Changing a minibinder against DndE, one variant at a time

The target is the bacterial DNA sulfur modification protein DndE.

Target sequence: MSELTLQRIPFTTEADNRLRLLKSRTGITPNILCRLGFCLSLEEVGVPELLPEDYKQGREINRYTLLGKDDLIYVSLLLVRLQRDNISLDKVNDMFLAHVHRGIELLSARVKNVSNVGTLCQLTVLI

Starting binder: SEQELKESKEMLAYLQREARGFKARAPDIIEAGDPEAFVAMGFTVTLVDVYEERIQLDEEADAQ

Every structure and every verdict on binding here is computed, not measured.

Q: In the starting binder, our first parent, Lys23 forms a salt bridge with target Asp70 and touches Ile73. Binder Asp49 pairs with target Arg35 and Lys69, rests against Ile32 and lies near Asp70. What is the effect of Lys23Leu with Asp49Pro?

A: Predicted binding suffers badly, and the variant has no reliable placement on the target. Both changes remove a charge used in salt bridges, and proline probably disturbs the binder's second helix, but their effects cannot be separated. The parent stays.

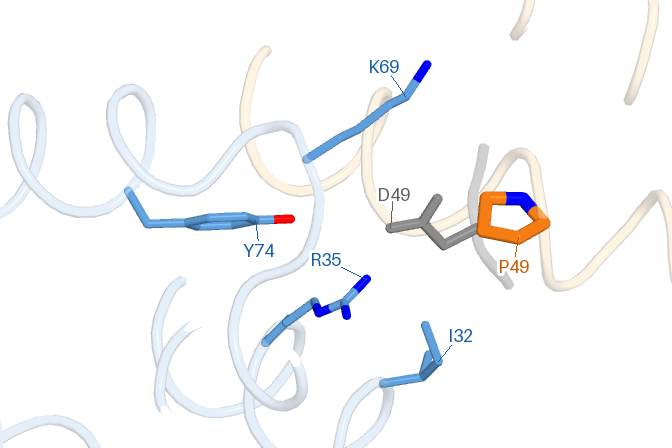
Asp49Pro beside target Ile32, Arg35, Lys69 and Tyr74, with the old side chain in gray, the new one in orange and target residues in blue. The close-ups each come from a single predicted structure, whose polar contacts are dashed; the description keeps to bonds found in a majority of the models.

Q: Binder Tyr14 has no steady contact with the target, while Phe43 lies against target Leu36, Cys39, Leu40 and Glu43. Tyr14Phe with Phe43Asn: good idea or bad idea?

A: Bad idea; predicted binding drops. Asn43 makes a hydrogen bond to target Glu43 but gives up the packing. A small polar group is probably poor cover for this largely hydrophobic patch, though Tyr14Phe may contribute.

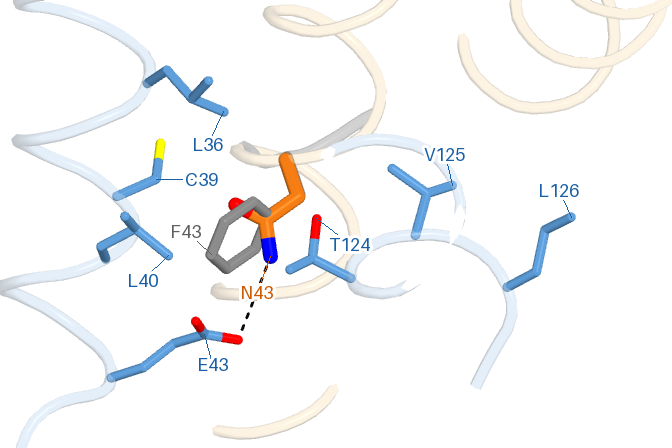
Phe43Asn with target residues including Leu36, Cys39, Leu40 and Glu43.

Q: Binder Gly42 only grazes target Cys39, Tyr74 and Leu77, and binder Leu47 just reaches target Thr124. Imagine the parent with Gly42Trp and Leu47Tyr. How would its affinity compare?

A: It is predicted to be far lower, with no dependable bound structure. Tryptophan may be too large for a spot where glycine lets the helices approach closely, but the tyrosine could also be responsible.

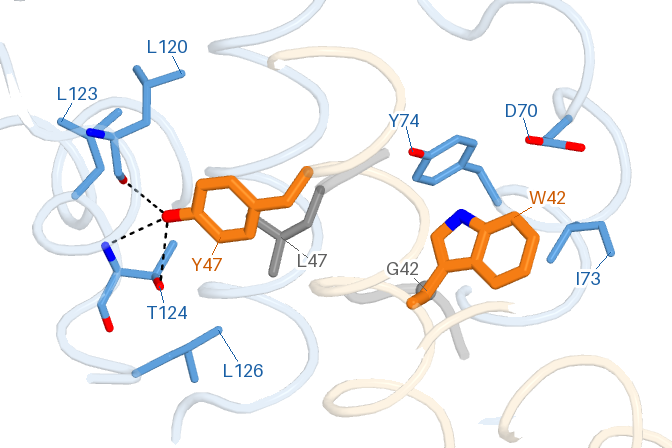
Gly42Trp and Leu47Tyr with target residues including Ile73, Tyr74, Leu120 and Thr124.

Q: Binder Glu53 sits against target Ile28, Thr29 and Ile32, hydrogen bonding to both the backbone and side chain of Thr29. What does Glu53Tyr do to binding?

A: Modelled binding suffers greatly, and the binder's position becomes uncertain. A bulky ring probably cannot reproduce the hydrogen bonds to this target loop.

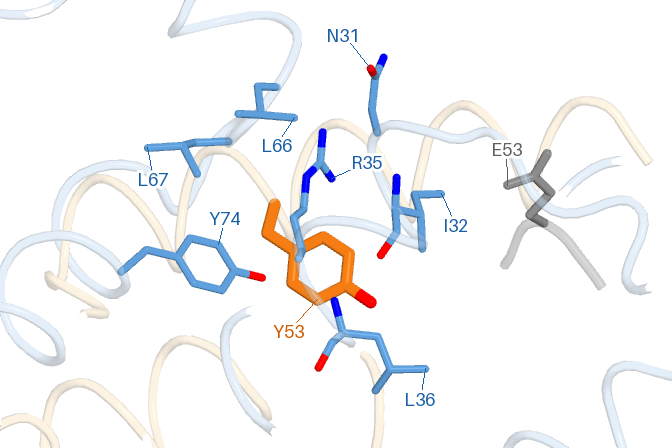
Glu53Tyr, laid onto the parent's pose, with target residues including Asn31, Ile32 and Arg35.

Q: Binder Tyr51, on the second helix, makes no consistent contact with the target. Is Tyr51Asn a good idea?

A: No, predicted binding drops steeply, and no trustworthy complex emerges. The parent's contacts do not explain this. One possibility is that asparagine, a poor helix former, unsettles the binder itself.

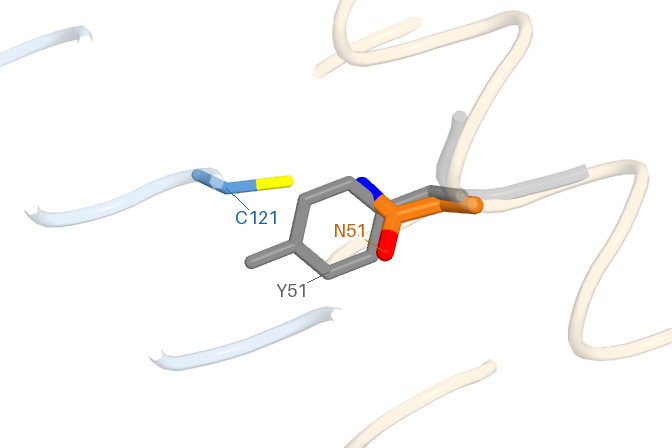
Tyr51Asn, shown with target Cys121.

Q: Suppose Asp49Ile replaces the binder's partner for target Arg35 and Lys69, while Tyr51Leu replaces the tyrosine that lacks a steady contact. How would affinity compare with the parent's?

A: Computed affinity is much lower, and the variant cannot be placed with confidence. Isoleucine cannot form the salt bridges, which is a plausible cost, but losing Tyr51 may matter too.

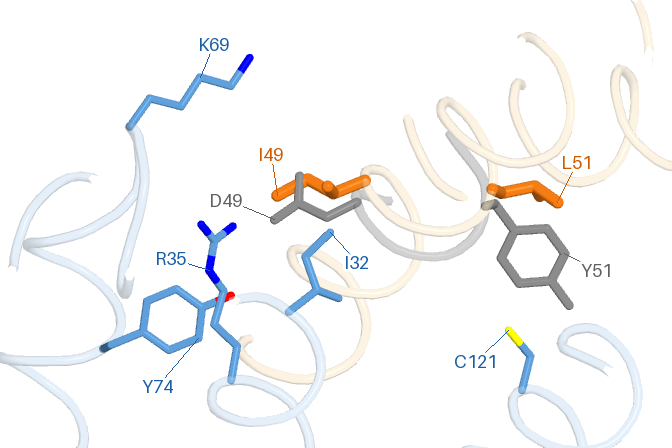
Asp49Ile and Tyr51Leu with target Ile32, Arg35, Lys69, Tyr74 and Cys121.

Q: Binder Met41 lightly brushes target Ile73. How does Met41Arg affect binding?

A: Predicted binding is much weaker, with no settled pose to inspect. So slight a contact explains little, although a charged group may be unwelcome beside the target's hydrophobic Ile73.

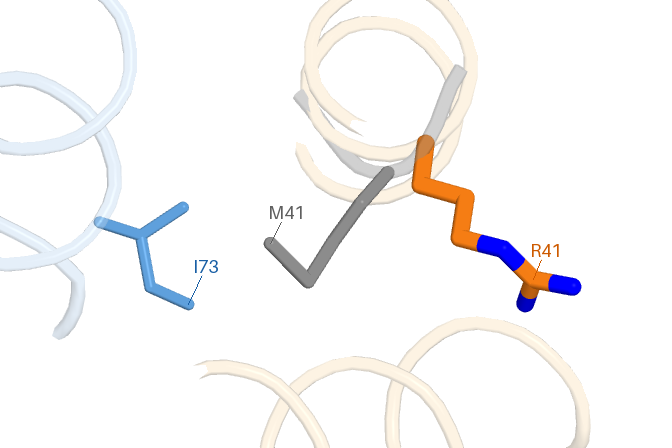
Met41Arg next to target Ile73.

Q: Back to binder Asp49, which touches target Ile32 and pairs with Arg35 and Lys69. Asp49Trp on its own: good move or bad?

A: Bad; modelled binding falls sharply. Trp49 lies against target Ile32 and Lys69 and hydrogen bonds to Asp70, while binder Leu47 picks up target Cys121. Both salt bridges are gone, which suggests that negative charge is worth more here than extra bulk.

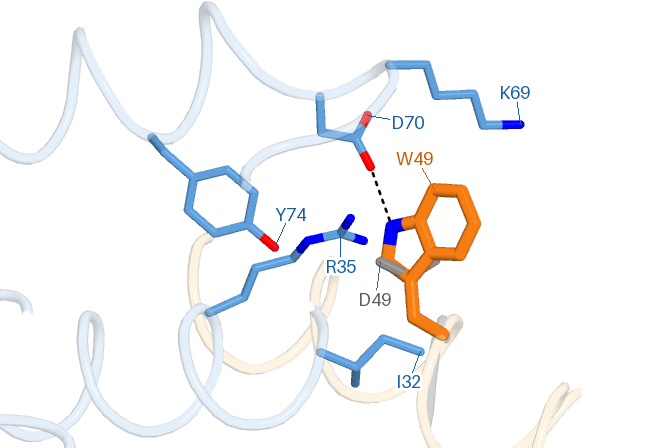
Asp49Trp among target Ile32, Arg35, Lys69, Asp70 and Tyr74.

Q: Picture a binder that differs from the parent only by Leu47Ile, at the residue that skims target Thr124. Where would its affinity stand?

A: Far below the parent's in the prediction, and without a reliable binding pose. The contacts offer no clear reason. Isoleucine branches closer to the backbone, which may suit this helix less well.

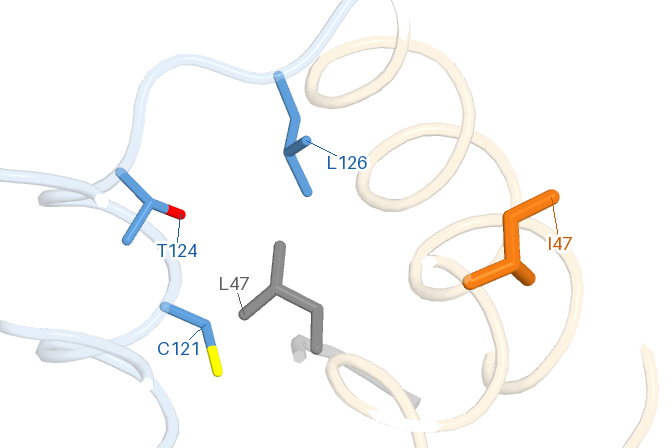
Leu47Ile, laid onto the parent's pose, with target Cys121, Thr124 and Leu126.

Q: Binder Pro35, early in the second helix, rests against target Arg84. What is the effect of Pro35His?

A: Predicted binding improves, and this variant becomes the parent. His35 keeps the contact with target Arg84 and adds a hydrogen bond to the backbone of target Leu42. Proline has no hydrogen bond donor, so the new bond is a likely source of the gain.

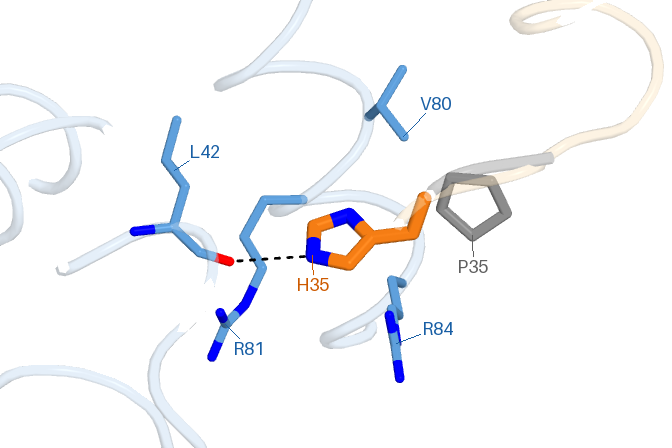
Pro35His with target Leu42, Val80, Arg81 and Arg84.

Q: Binder Val39 makes only glancing contact with target Cys39, Leu42, Glu43 and Leu77. Val39Thr: good idea or bad idea?

A: Neither, really. Predicted binding holds steady, and the parent keeps valine. Thr39 settles against target Glu43, and binder His35 reaches target Val80. Threonine is close to valine in shape, which may be why so little changes.

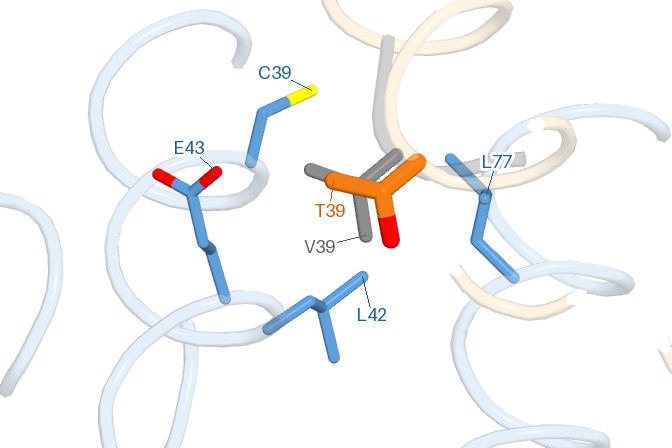
Val39Thr with target Cys39, Leu42, Glu43 and Leu77.

Q: Binder Phe38 covers Ser76, Leu77 and Val80 on a target helix. Imagine changing only this residue, as Phe38His. How would affinity compare?

A: Computed affinity is higher, and the change is carried forward. His38 still touches target Ser76 and Leu77, and hydrogen bonds to Ser76 and the backbone of Ile73 and Leu77. Binder Val39 now meets target Glu43 and Leu77, and binder Met41 meets target Ile73. The benefit could come from the polar bonds, or from a smaller ring letting its neighbours move in.

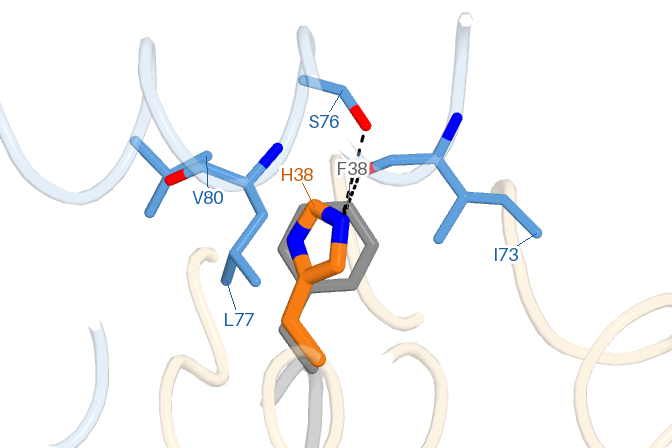
Phe38His facing target Ile73, Ser76, Leu77 and Val80.

Q: In the current parent, binder Glu53 touches target Ile28, Thr29 and Ile32 and hydrogen bonds to the Thr29 backbone. What does Glu53Gln do?

A: Modelled binding improves, giving a new parent. Gln53 retains those contacts and also bonds to the side chain of target Thr29. Binder Ile30, Val50 and Leu57 gain contacts with target Ser76, Ile28 and Gly27, respectively. Unlike tyrosine, glutamine preserves glutamate's shape, and its neutral amide, able to both donate and accept hydrogen bonds, probably suits the loop better.

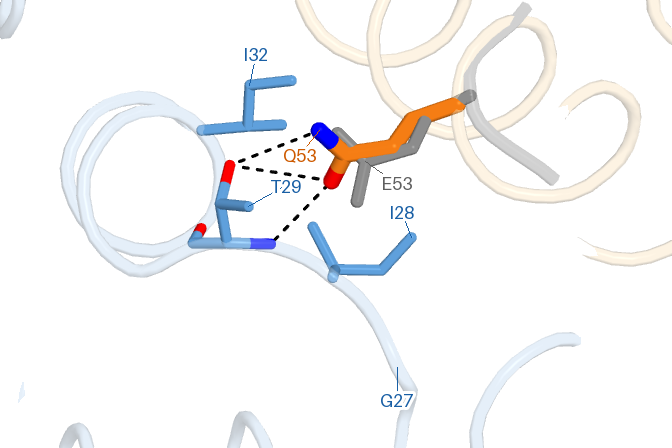
Glu53Gln beside target Gly27, Ile28, Thr29 and Ile32.

Q: Binder His38 hydrogen bonds to target Ile73, Ser76 and Leu77, and binder Val45 leans on target Asp70 and Ile73. His38Ala with Val45Ile: good idea or bad?

A: Good idea; predicted affinity rises, and both changes join the parent. Ala38 touches target Val80, while Ile45 keeps valine's contacts and adds target Tyr74. Among the shifts nearby, binder Lys23 gains target Ile73, binder Ile30 gains target Val80, and binder Val39 trades target Leu77 for Leu42. The histidine's bonds appear dispensable, perhaps offset by fuller packing, but neither change can be credited alone.

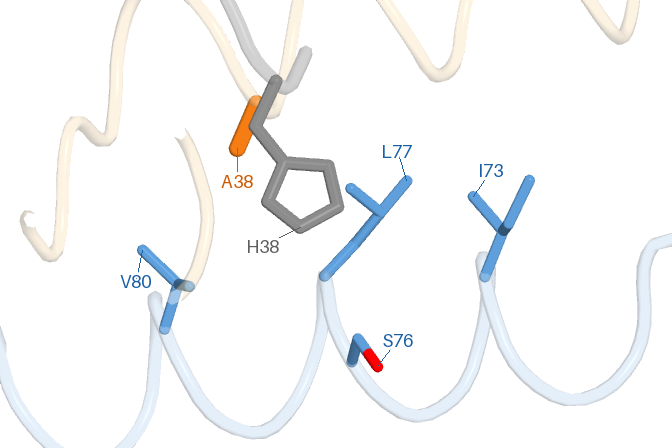
His38Ala facing target Ile73, Ser76, Leu77 and Val80.

Q: Binder Lys23 pairs with target Asp70, touches Ile73 and sits near the like-charged Lys69. Binder Phe43 spans target Leu36, Cys39, Leu40, Glu43 and Ile127. How would a version with Lys23Tyr and Phe43Leu compare?

A: Its expected affinity is roughly unchanged, so the parent stays. Tyr23 hydrogen bonds to target Lys69 and Asp70 and lies against Asp70 and Ile73. Leu43 keeps only target Cys39 and Ile127, and binder Asp49 loses its salt bridge to target Lys69. Gains and losses may cancel, or both changes may be mild.

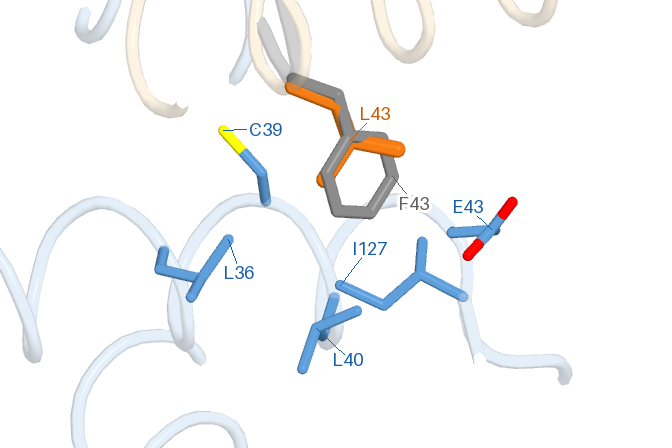
Phe43Leu with target Leu36, Cys39, Leu40, Glu43 and Ile127.

Q: Binder Ile45 nestles against target Asp70, Ile73 and Tyr74. How does Ile45Asn affect binding?

A: Predicted binding suffers. Asn45 hydrogen bonds to target Asp70 and Tyr74 but keeps close packing only with Asp70. Binder Ile30 and Met41 also lose target Val80 and Ile73, respectively. Hydrophobic contact seems to count for more here than added hydrogen bonds.

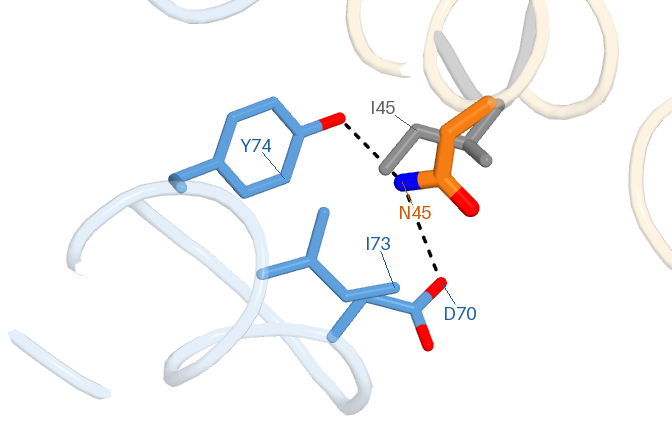
Ile45Asn with target Asp70, Ile73 and Tyr74.

Q: Binder Ser8, on the first helix, is just within reach of target Leu120. Is Ser8Leu a good idea or a bad one?

A: Neither; computed binding stays about level, and serine is retained. Leu8 makes no lasting target contact, so its larger hydrophobic surface apparently goes unused.

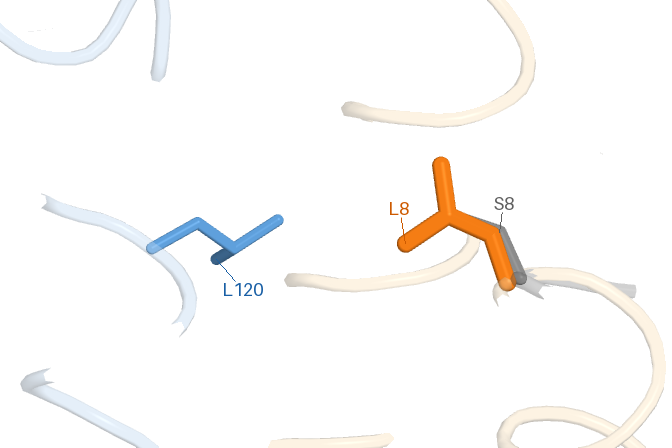
Ser8Leu, shown with target Leu120.

Q: Binder Thr46 contacts target Arg35 and Leu36 and hydrogen bonds to Tyr74. If Thr46Ser were the only difference, how would affinity compare?

A: Predicted affinity is comparable, and the parent keeps threonine. Ser46 makes the same contacts, and binder Leu47 gains target Leu36. The shared hydroxyl probably matters more than threonine's methyl group.

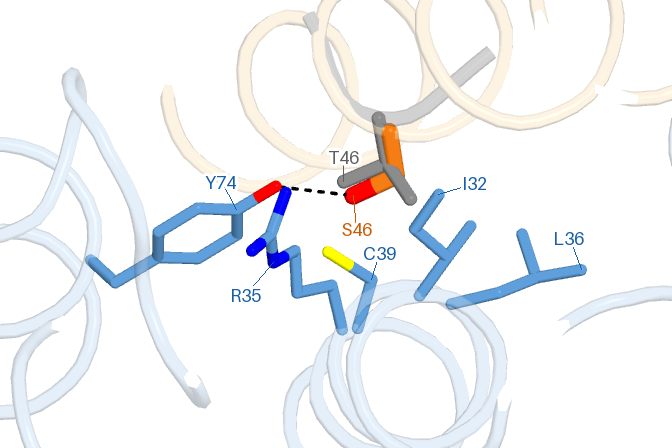
Thr46Ser among target Ile32, Arg35, Leu36, Cys39 and Tyr74.

Q: Binder Leu57 touches Gly27 in a target loop, while binder Asp58 has no steady partner on the target. What is the effect of Leu57Gln with Asp58Leu?

A: Modelled binding is essentially unaltered, and neither change is kept. Gln57 still touches target Gly27 and adds a hydrogen bond to its backbone, while binder Phe43 loses target Ile127. A bond at the interface's edge, where water competes, may be worth little.

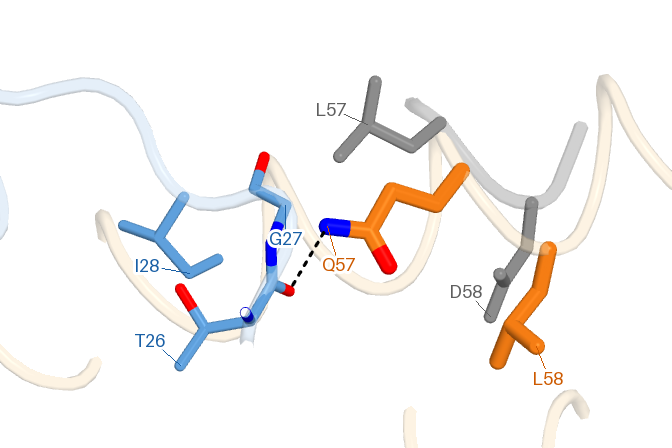
Leu57Gln and Asp58Leu with target Thr26, Gly27 and Ile28.

The best design overall carries Pro35His, Phe38Ala, Val45Ile and Glu53Gln. It is predicted to bind far better than the start, with a confidently modelled interface.

Its sequence: SEQELKESKEMLAYLQREARGFKARAPDIIEAGDHEAAVAMGFTITLVDVYEQRIQLDEEADAQ

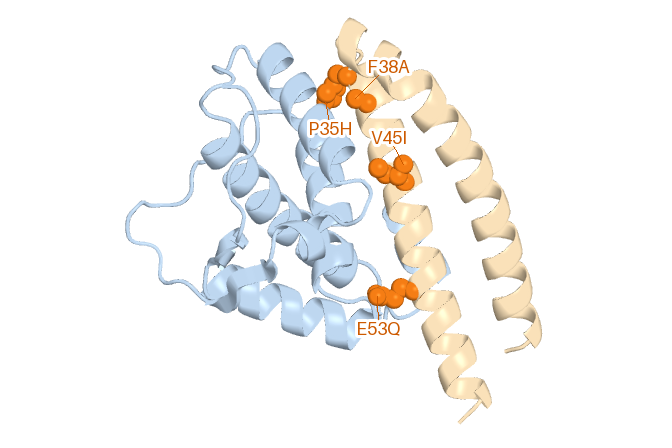
The whole final complex, with the target in pale blue, the binder in pale orange and the side chains that differ from the start as orange spheres.

The predictions favor a binder whose second helix carries most of the interface. They prefer hydrophobic side chains at binder position 43, against target Leu36, Cys39 and Leu40, and at position 45, against target Ile73 and Tyr74. Phenylalanine and isoleucine fill these roles, and leucine at 43 is tolerated in a paired change. At binder position 38, something smaller than phenylalanine looks preferable: histidine, or alanine alongside Ile45.

The favored polar residues each have a specific partner. Binder His35 bonds to the backbone of target Leu42, a hydroxyl at binder position 46 meets target Tyr74, binder Asp49 pairs with target Arg35 and Lys69, and binder Gln53 holds the target loop at Thr29.

On the binder, the predictions argue against removing the charge at 49, or placing tyrosine at 53, arginine at 41 or asparagine at 45. Asparagine at 43 and bulk at Gly42 also look risky, though each appears only in a pair. They favor keeping binder Leu47 and Tyr51, which seem sensitive despite having little contact at the start; in the best design, Tyr51 rests against target Leu120 and Thr124.